Interviewer: What chemical problem does this site on the HTH gntR-type domain-containing protein from Kosmotoga pose?

Designer: It mixes greasy side chains with exposed backbone and positive charges, so a binder must cover the hydrophobic parts without stranding polar groups. All structures and binding effects we discuss are computed, not measured.

Interviewer: The target sequence is MIIISSTNPDPFYKQIKDQIKREIISGRLKPNTRLPSVRALAKELNVSVITTKRAYADLEKEGLITTHQGQGTYVAEVNTELLKEQKLKELQQEIIKLMEIARELSIDPEEVIQIVKKWGGKK

The starting 66-residue minibinder is SLEDVLMDVLDIFERYGNVNILYAKIPEYPERYQDIVRSVVEFMRRTGDLERIGEFIEDILEADAQ

The predicted pose of the binder on its target:
Amino acid sequence: MIIISSTNPDPFYKQIKDQIKREIISGRLKPNTRLPSVRALAKELNVSVITTKRAYADLEKEGLITTHQGQGTYVAEVNTELLKEQKLKELQQEIIKLMEIARELSIDPEEVIQIVKKWGGKK
Amino acid sequence: SLEDVLMDVLDIFERYGNVNILYAKIPEYPERYQDIVRSVVEFMRRTGDLERIGEFIEDILEADAQ
């Protein structure tokens, strides 16, 4: 389910793109899954068709979806292991930034681990 | 690019539902696009219809791509 938020500073087309991308990379949207048409999605989300067209165009440019003319838009056959590896590297960089903050506050690594255990399952 | 500018204009309209903030933002866009942006904002003010606004922007972008 896609939820766009007015309090999120990202443009609506980027919010749509990022949420679909997250579902593809996580494996919740499997390869060859059919996506709604740009018109159907625009109606569902109460945005213009050009907004959903931009989101889908960006996803297709990234190789995450494929449009079969006359048949619809589908999740592409992607190398999910490579995509996961790339996201794990990004996660590693964020952890490094987190540990820098912890160091500035004199929080030792074990305490950071406890914070992650306490809050890491919350959404 | 003109597409990025008009998508930013559209996002602001979709988010706020009116053109008031857009009038103040027009000078922040590249000078060469400001007249086009002003035309789109005026169309948004007159119609308020997302479908028609989207079609208007698509027509502008198609003409620009020629």

How do they meet?

Designer: Binder helices 1 and 4 face the target's helical F12, Y13, R39, I50, T51, K53 and R54, plus loop residues including S6, P11, V47 and S48. Substitutions are always in the binder, and the partners we name are the target's.

Interviewer: Take D11->N with F43->L. D11 touches P11 and hydrogen-bonds to the F12 backbone, while F43 has no steady partner. Should this mutant keep, gain or lose binding?

Designer: It is predicted to keep it, and the starting design remains the current lead. N11 makes the same contacts, suggesting that the hydrogen bond needs no negative charge. L43 stays off the interface.

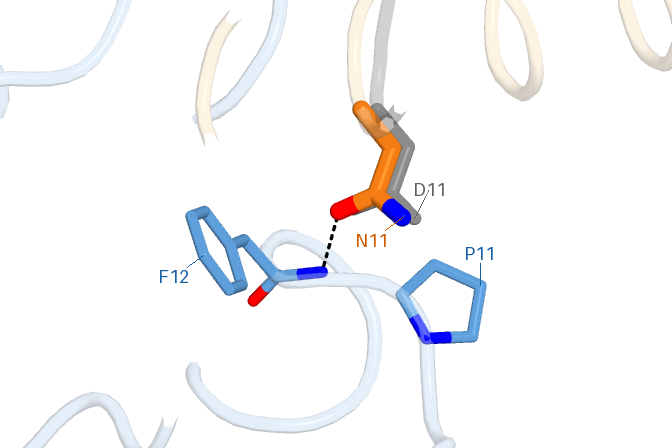
D11->N beside target P11 and F12, with the old side chain gray, the new one orange and target residues blue. Dashes in these pictures mark polar contacts in a single prediction; the text follows the consensus of the predictions, so the two can differ.

Interviewer: Now L50->F with G54->S. Binder L50 rests on V47, and G54 grazes target I50. Would dropping this mutant mean missing a better binder?

Designer: No, predicted binding declines, and no reliable pose emerges. Both substitutions add bulk, so crowding is plausible, but either could be responsible.

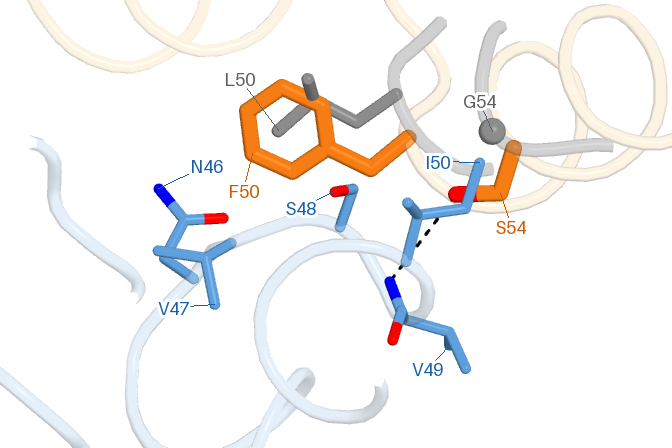
L50->F and G54->S near target V47, S48 and I50.

Interviewer: Consider E14->Q with R15->M. E14 contacts F12 and V47 and hydrogen-bonds to S48 and T51. R15 touches F12 and hydrogen-bonds to the backbone of S6, N8 and D10. True or false: this mutant and the current lead bind about equally?

Designer: False. It is predicted to bind better and becomes the current lead. Q14 retains F12, V47 and the S48 backbone bond, while M15 lies against S6 and F12. Nearby, binder M7 trades R54 for T51, D11 shifts from P11 to F12, and L50 gains S48. Hydrogen bonds are lost, but having fewer charges to strip of water around F12 may more than compensate.

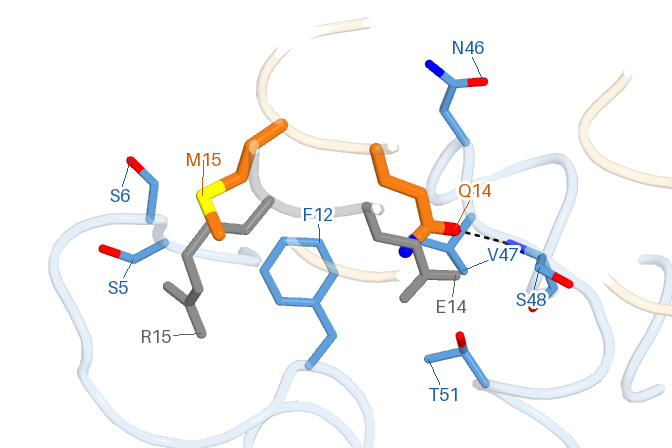
E14->Q and R15->M near target S6, F12, V47, S48 and T51.

Interviewer: What is expected of M7->L with D11->P? M7 sits against Y13, I50 and T51, and D11 touches F12 and bonds to its backbone.

Designer: A large loss of binding, with no dependable pose. Proline cannot make that side-chain hydrogen bond and tends to disrupt helices, though leucine may also fit poorly.

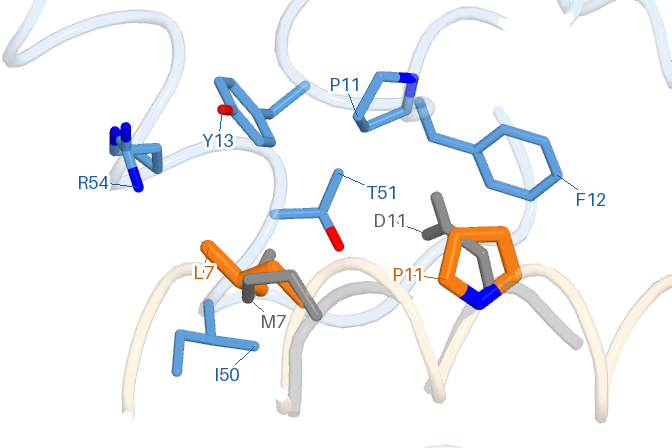
M7->L and D11->P near target P11, F12, Y13 and I50.

Interviewer: I'm tempted to drop M7->Q with E51->W. M7 covers Y13, I50 and T51, and binder E51 forms a salt bridge with R39. Would I miss a better binder?

Designer: No, predicted binding falls sharply and the placement is uncertain. Glutamine brings a polar amide to a greasy patch, and tryptophan cannot form the salt bridge. Both could hurt.

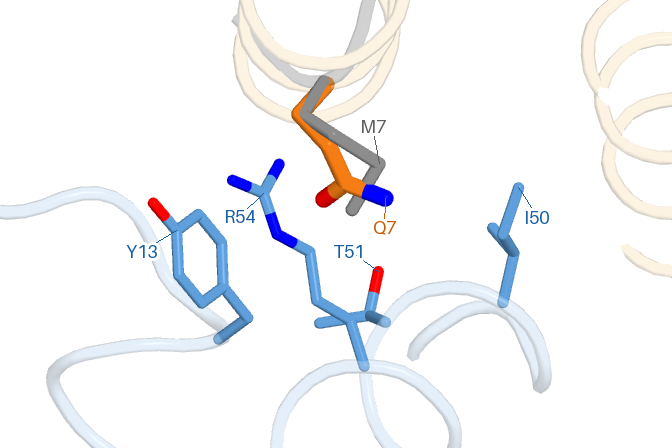
M7->Q near target Y13, I50, T51 and R54.

Interviewer: In D11->S with Q14->E, the old residues bond to the F12 and S48 backbones respectively. Both touch F12, and Q14 also touches V47. I claim binding stays about equal. True?

Designer: False, it is predicted to be worse. Yet both backbone bonds survive, S11 adds P11, and E14 regains a hydrogen bond to T51. The contacts don't explain the decline, though returning a charge beside F12 and V47 may be costly.

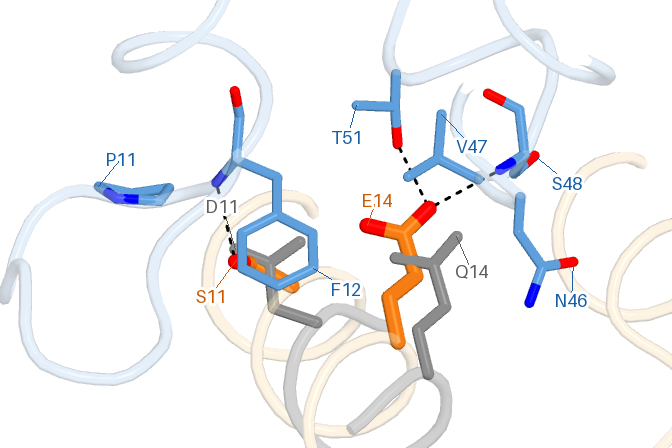
D11->S and Q14->E near target F12, V47, S48 and T51.

Interviewer: Does D11->A with I57->L keep, gain or lose binding? D11 holds the F12 backbone, and I57 leans on target I50.

Designer: It is expected to lose a great deal, and the model finds no convincing pose. Alanine removes a hydrogen-bond acceptor and leucine changes the shape presented to I50. Their effects can't be separated.

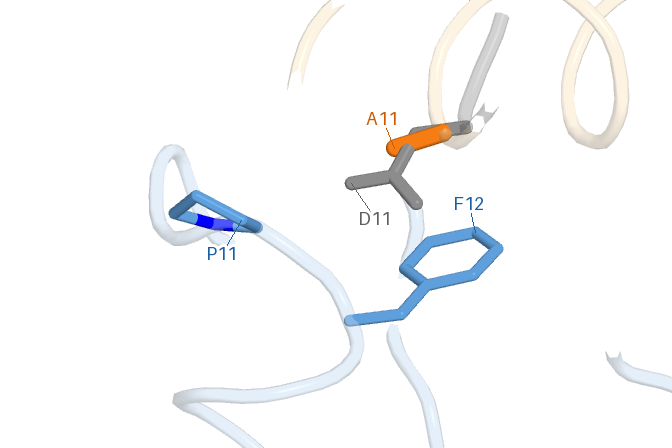
D11->A beside target P11 and F12.

Interviewer: Suppose I skip I57->M with L61->K. I57 contacts target I50, which L61 only brushes. Am I passing over a better binder?

Designer: No, modelled binding is far weaker, without a trustworthy pose. A more flexible side chain and a new charge may spoil the hydrophobic surroundings of I50 or the binder's own packing.

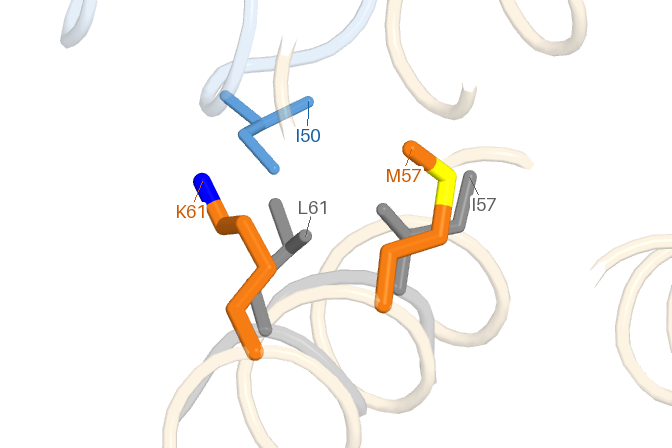
I57->M and L61->K beside target I50.

Interviewer: Next, L10->R with E58->D. L10 rests on S48, while E58 touches target I50 and pairs with K53. True or false: binding is about unchanged?

Designer: False. The prediction is much worse, and the pose is unresolved. Arginine may be hard to bury against S48, and the shorter aspartate may struggle to reach K53.

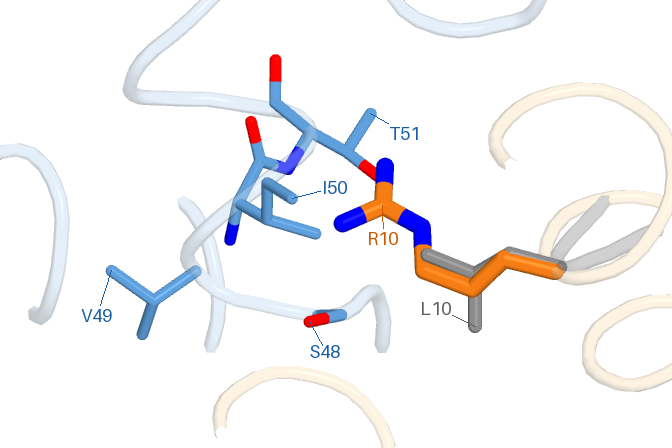
L10->R, laid onto the earlier design's pose, near target S48, V49, I50 and T51.

Interviewer: Which way should binding go for E3->L with M15->N? E3 forms a salt bridge with R54, and M15 touches S6 and F12.

Designer: Steeply down, by prediction. L3 still touches R54 but cannot pair with its charge, and N15 keeps F12 but loses S6. Either loss could matter.

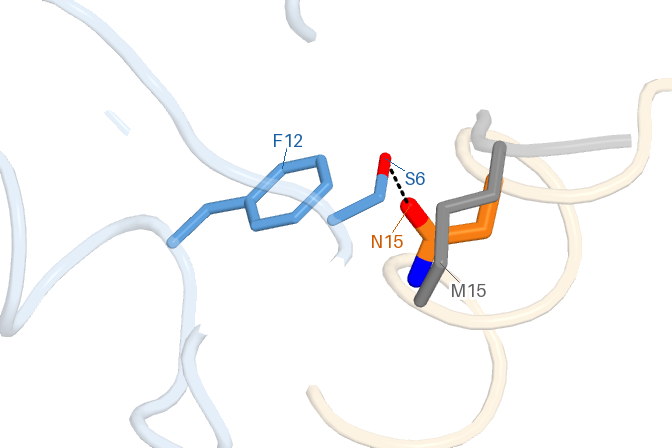
M15->N beside target S6 and F12.

Interviewer: I'm tempted to drop M7->F with Q14->T. M7 meets Y13, I50 and T51, while Q14 meets F12 and V47 and bonds to the S48 backbone. Would I miss a better binder?

Designer: Yes, it is predicted to bind far better and becomes the current lead. F7 contacts Y13, I50 and R54, and T14 keeps F12 and V47 without the backbone bond. A rigid ring may fill the patch more fully, and compact threonine may fit more easily, but they share the credit.

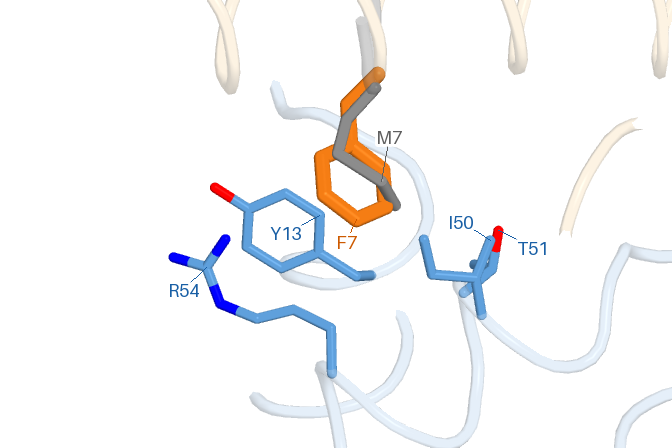
M7->F near target Y13, I50, T51 and R54.

Interviewer: Take F7->M with R45->K. F7 spans Y13, I50 and R54, and R45 has no stable target contact. Equal binding, true or false?

Designer: False, the mutant is expected to bind worse. M7 touches I50 and T51, giving up Y13 and R54. Since K45 also stays off the interface, losing the ring is the likelier cause.

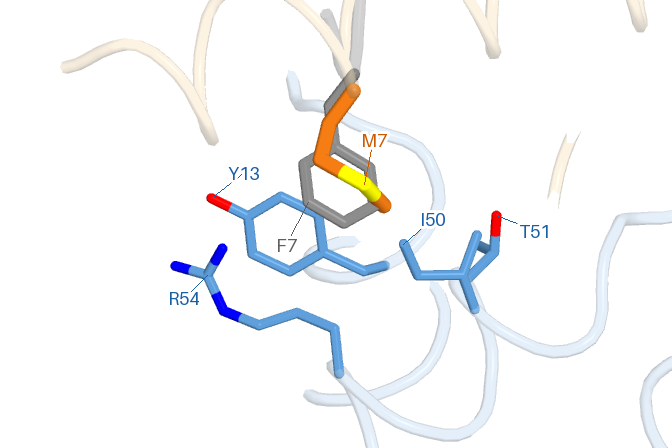
F7->M near target Y13, I50, T51 and R54.

Interviewer: Is F7->Y with L50->R likely to keep, gain or lose binding? F7 lies on Y13, I50 and R54, and binder L50 on V47 and S48.

Designer: Likely to lose it. Y7 keeps the same partners, and R50 keeps its own while adding a hydrogen bond to N46. However, binder E51 loses its salt bridge to R39 and touches V49 instead. That loss, or the cost of burying new polar groups, may outweigh the added bond.

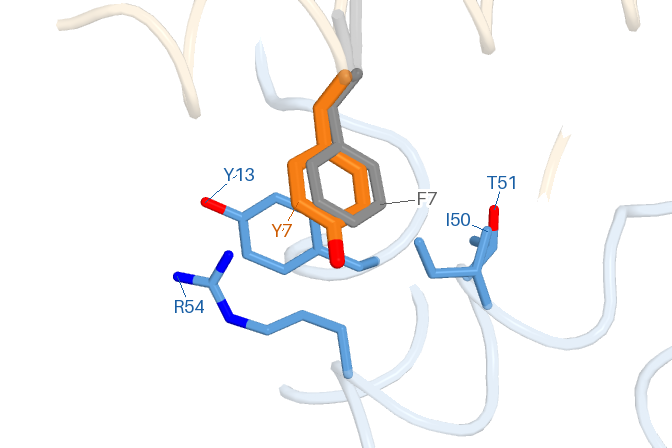
F7->Y near target Y13, I50, T51 and R54.

Interviewer: Would leaving out D11->W with E51->W cost me a better binder? D11 bonds to the F12 backbone, and binder E51 pairs with R39.

Designer: No, computed binding drops heavily, and no credible pose appears. Two polar anchors give way to bulky rings, which may also clash.

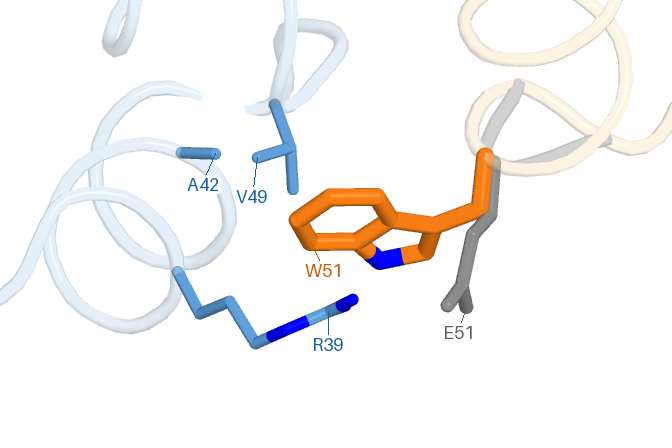
E51->W, laid onto the earlier design's pose, near target R39, A42 and V49.

Interviewer: Consider F7->M with E58->F. F7 contacts Y13, I50 and R54, while E58 contacts I50 and pairs with K53. I claim this mutant matches the current lead. True?

Designer: False. Predicted binding is far worse, with no settled pose. F7->M cost less alongside R45->K, which suggests that replacing E58, and with it the bridge to K53, does additional harm.

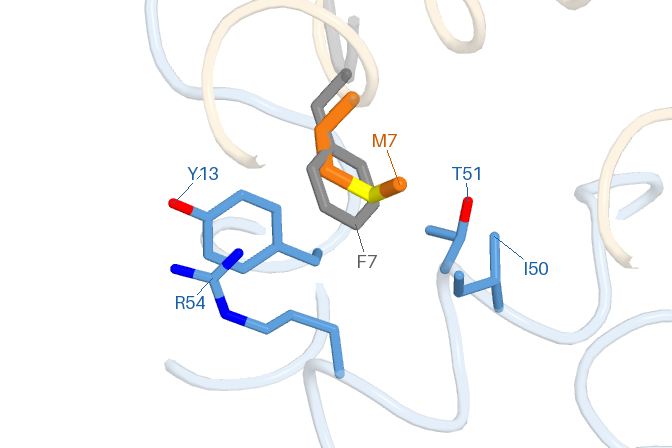
F7->M beside target Y13, I50, T51 and R54.

Interviewer: What is the forecast for F7->Q with M15->H? F7 covers Y13, I50 and R54, and M15 covers S6 and F12.

Designer: A large predicted loss. Q7 retains Y13 and R54 but leaves I50, and H15 hydrogen-bonds to S6 but leaves F12. Binder E58 also slips off I50, while E3 gains packing against R54 and D4 a salt bridge to it. Those gains apparently cannot repay the lost hydrophobic contact.

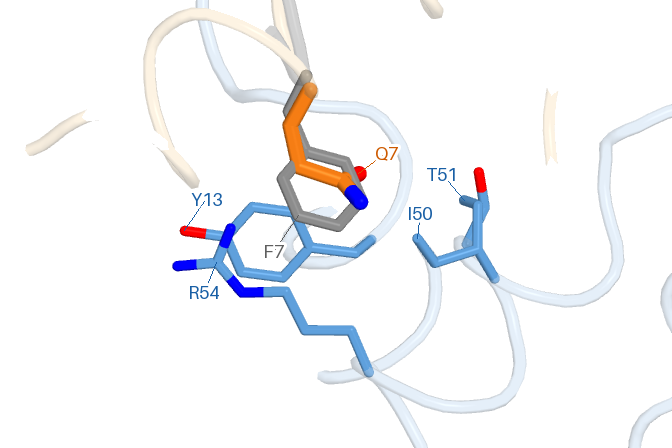
F7->Q near target Y13, I50, T51 and R54.

Interviewer: Which design is best overall?

Designer: The one carrying M7->F, E14->T and R15->M. It is predicted to bind far better than the start, with a confidently modelled interface.

Its sequence is SLEDVLFDVLDIFTMYGNVNILYAKIPEYPERYQDIVRSVVEFMRRTGDLERIGEFIEDILEADAQ

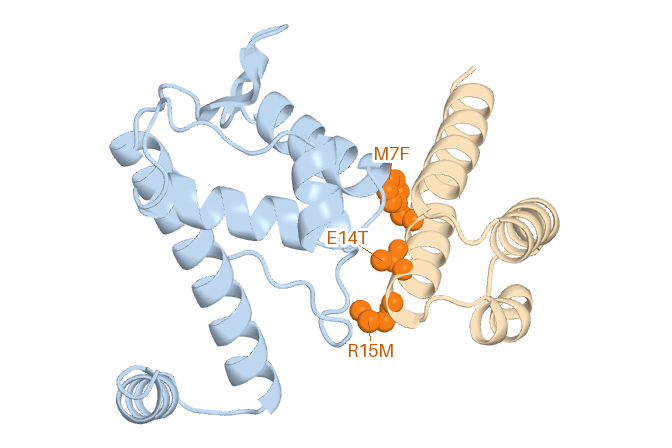
The final complex, with the target pale blue, the binder pale orange and side chains that differ from the start as orange spheres.

Interviewer: So what does this target want from a binder?

Designer: The predictions favor a largely nonpolar center on helix 1: phenylalanine at 7 against Y13, I50 and R54, a compact uncharged threonine at 14 against F12 and V47, and methionine at 15 against S6 and F12. Position 11 suits an acceptor for the F12 backbone, either aspartate or, in the starting design, asparagine. Binder L10 and L50 cover the loop around S48, while glutamates at 3, 51 and 58 pair with target R54, R39 and K53.

Substitutions came in pairs, so individual preferences remain inferences. Still, the predictions argue against proline in helix 1, bulky or greasy replacements for the polar anchors, changes to binder I57 near target I50, and trading hydrophobic contact for extra hydrogen bonds.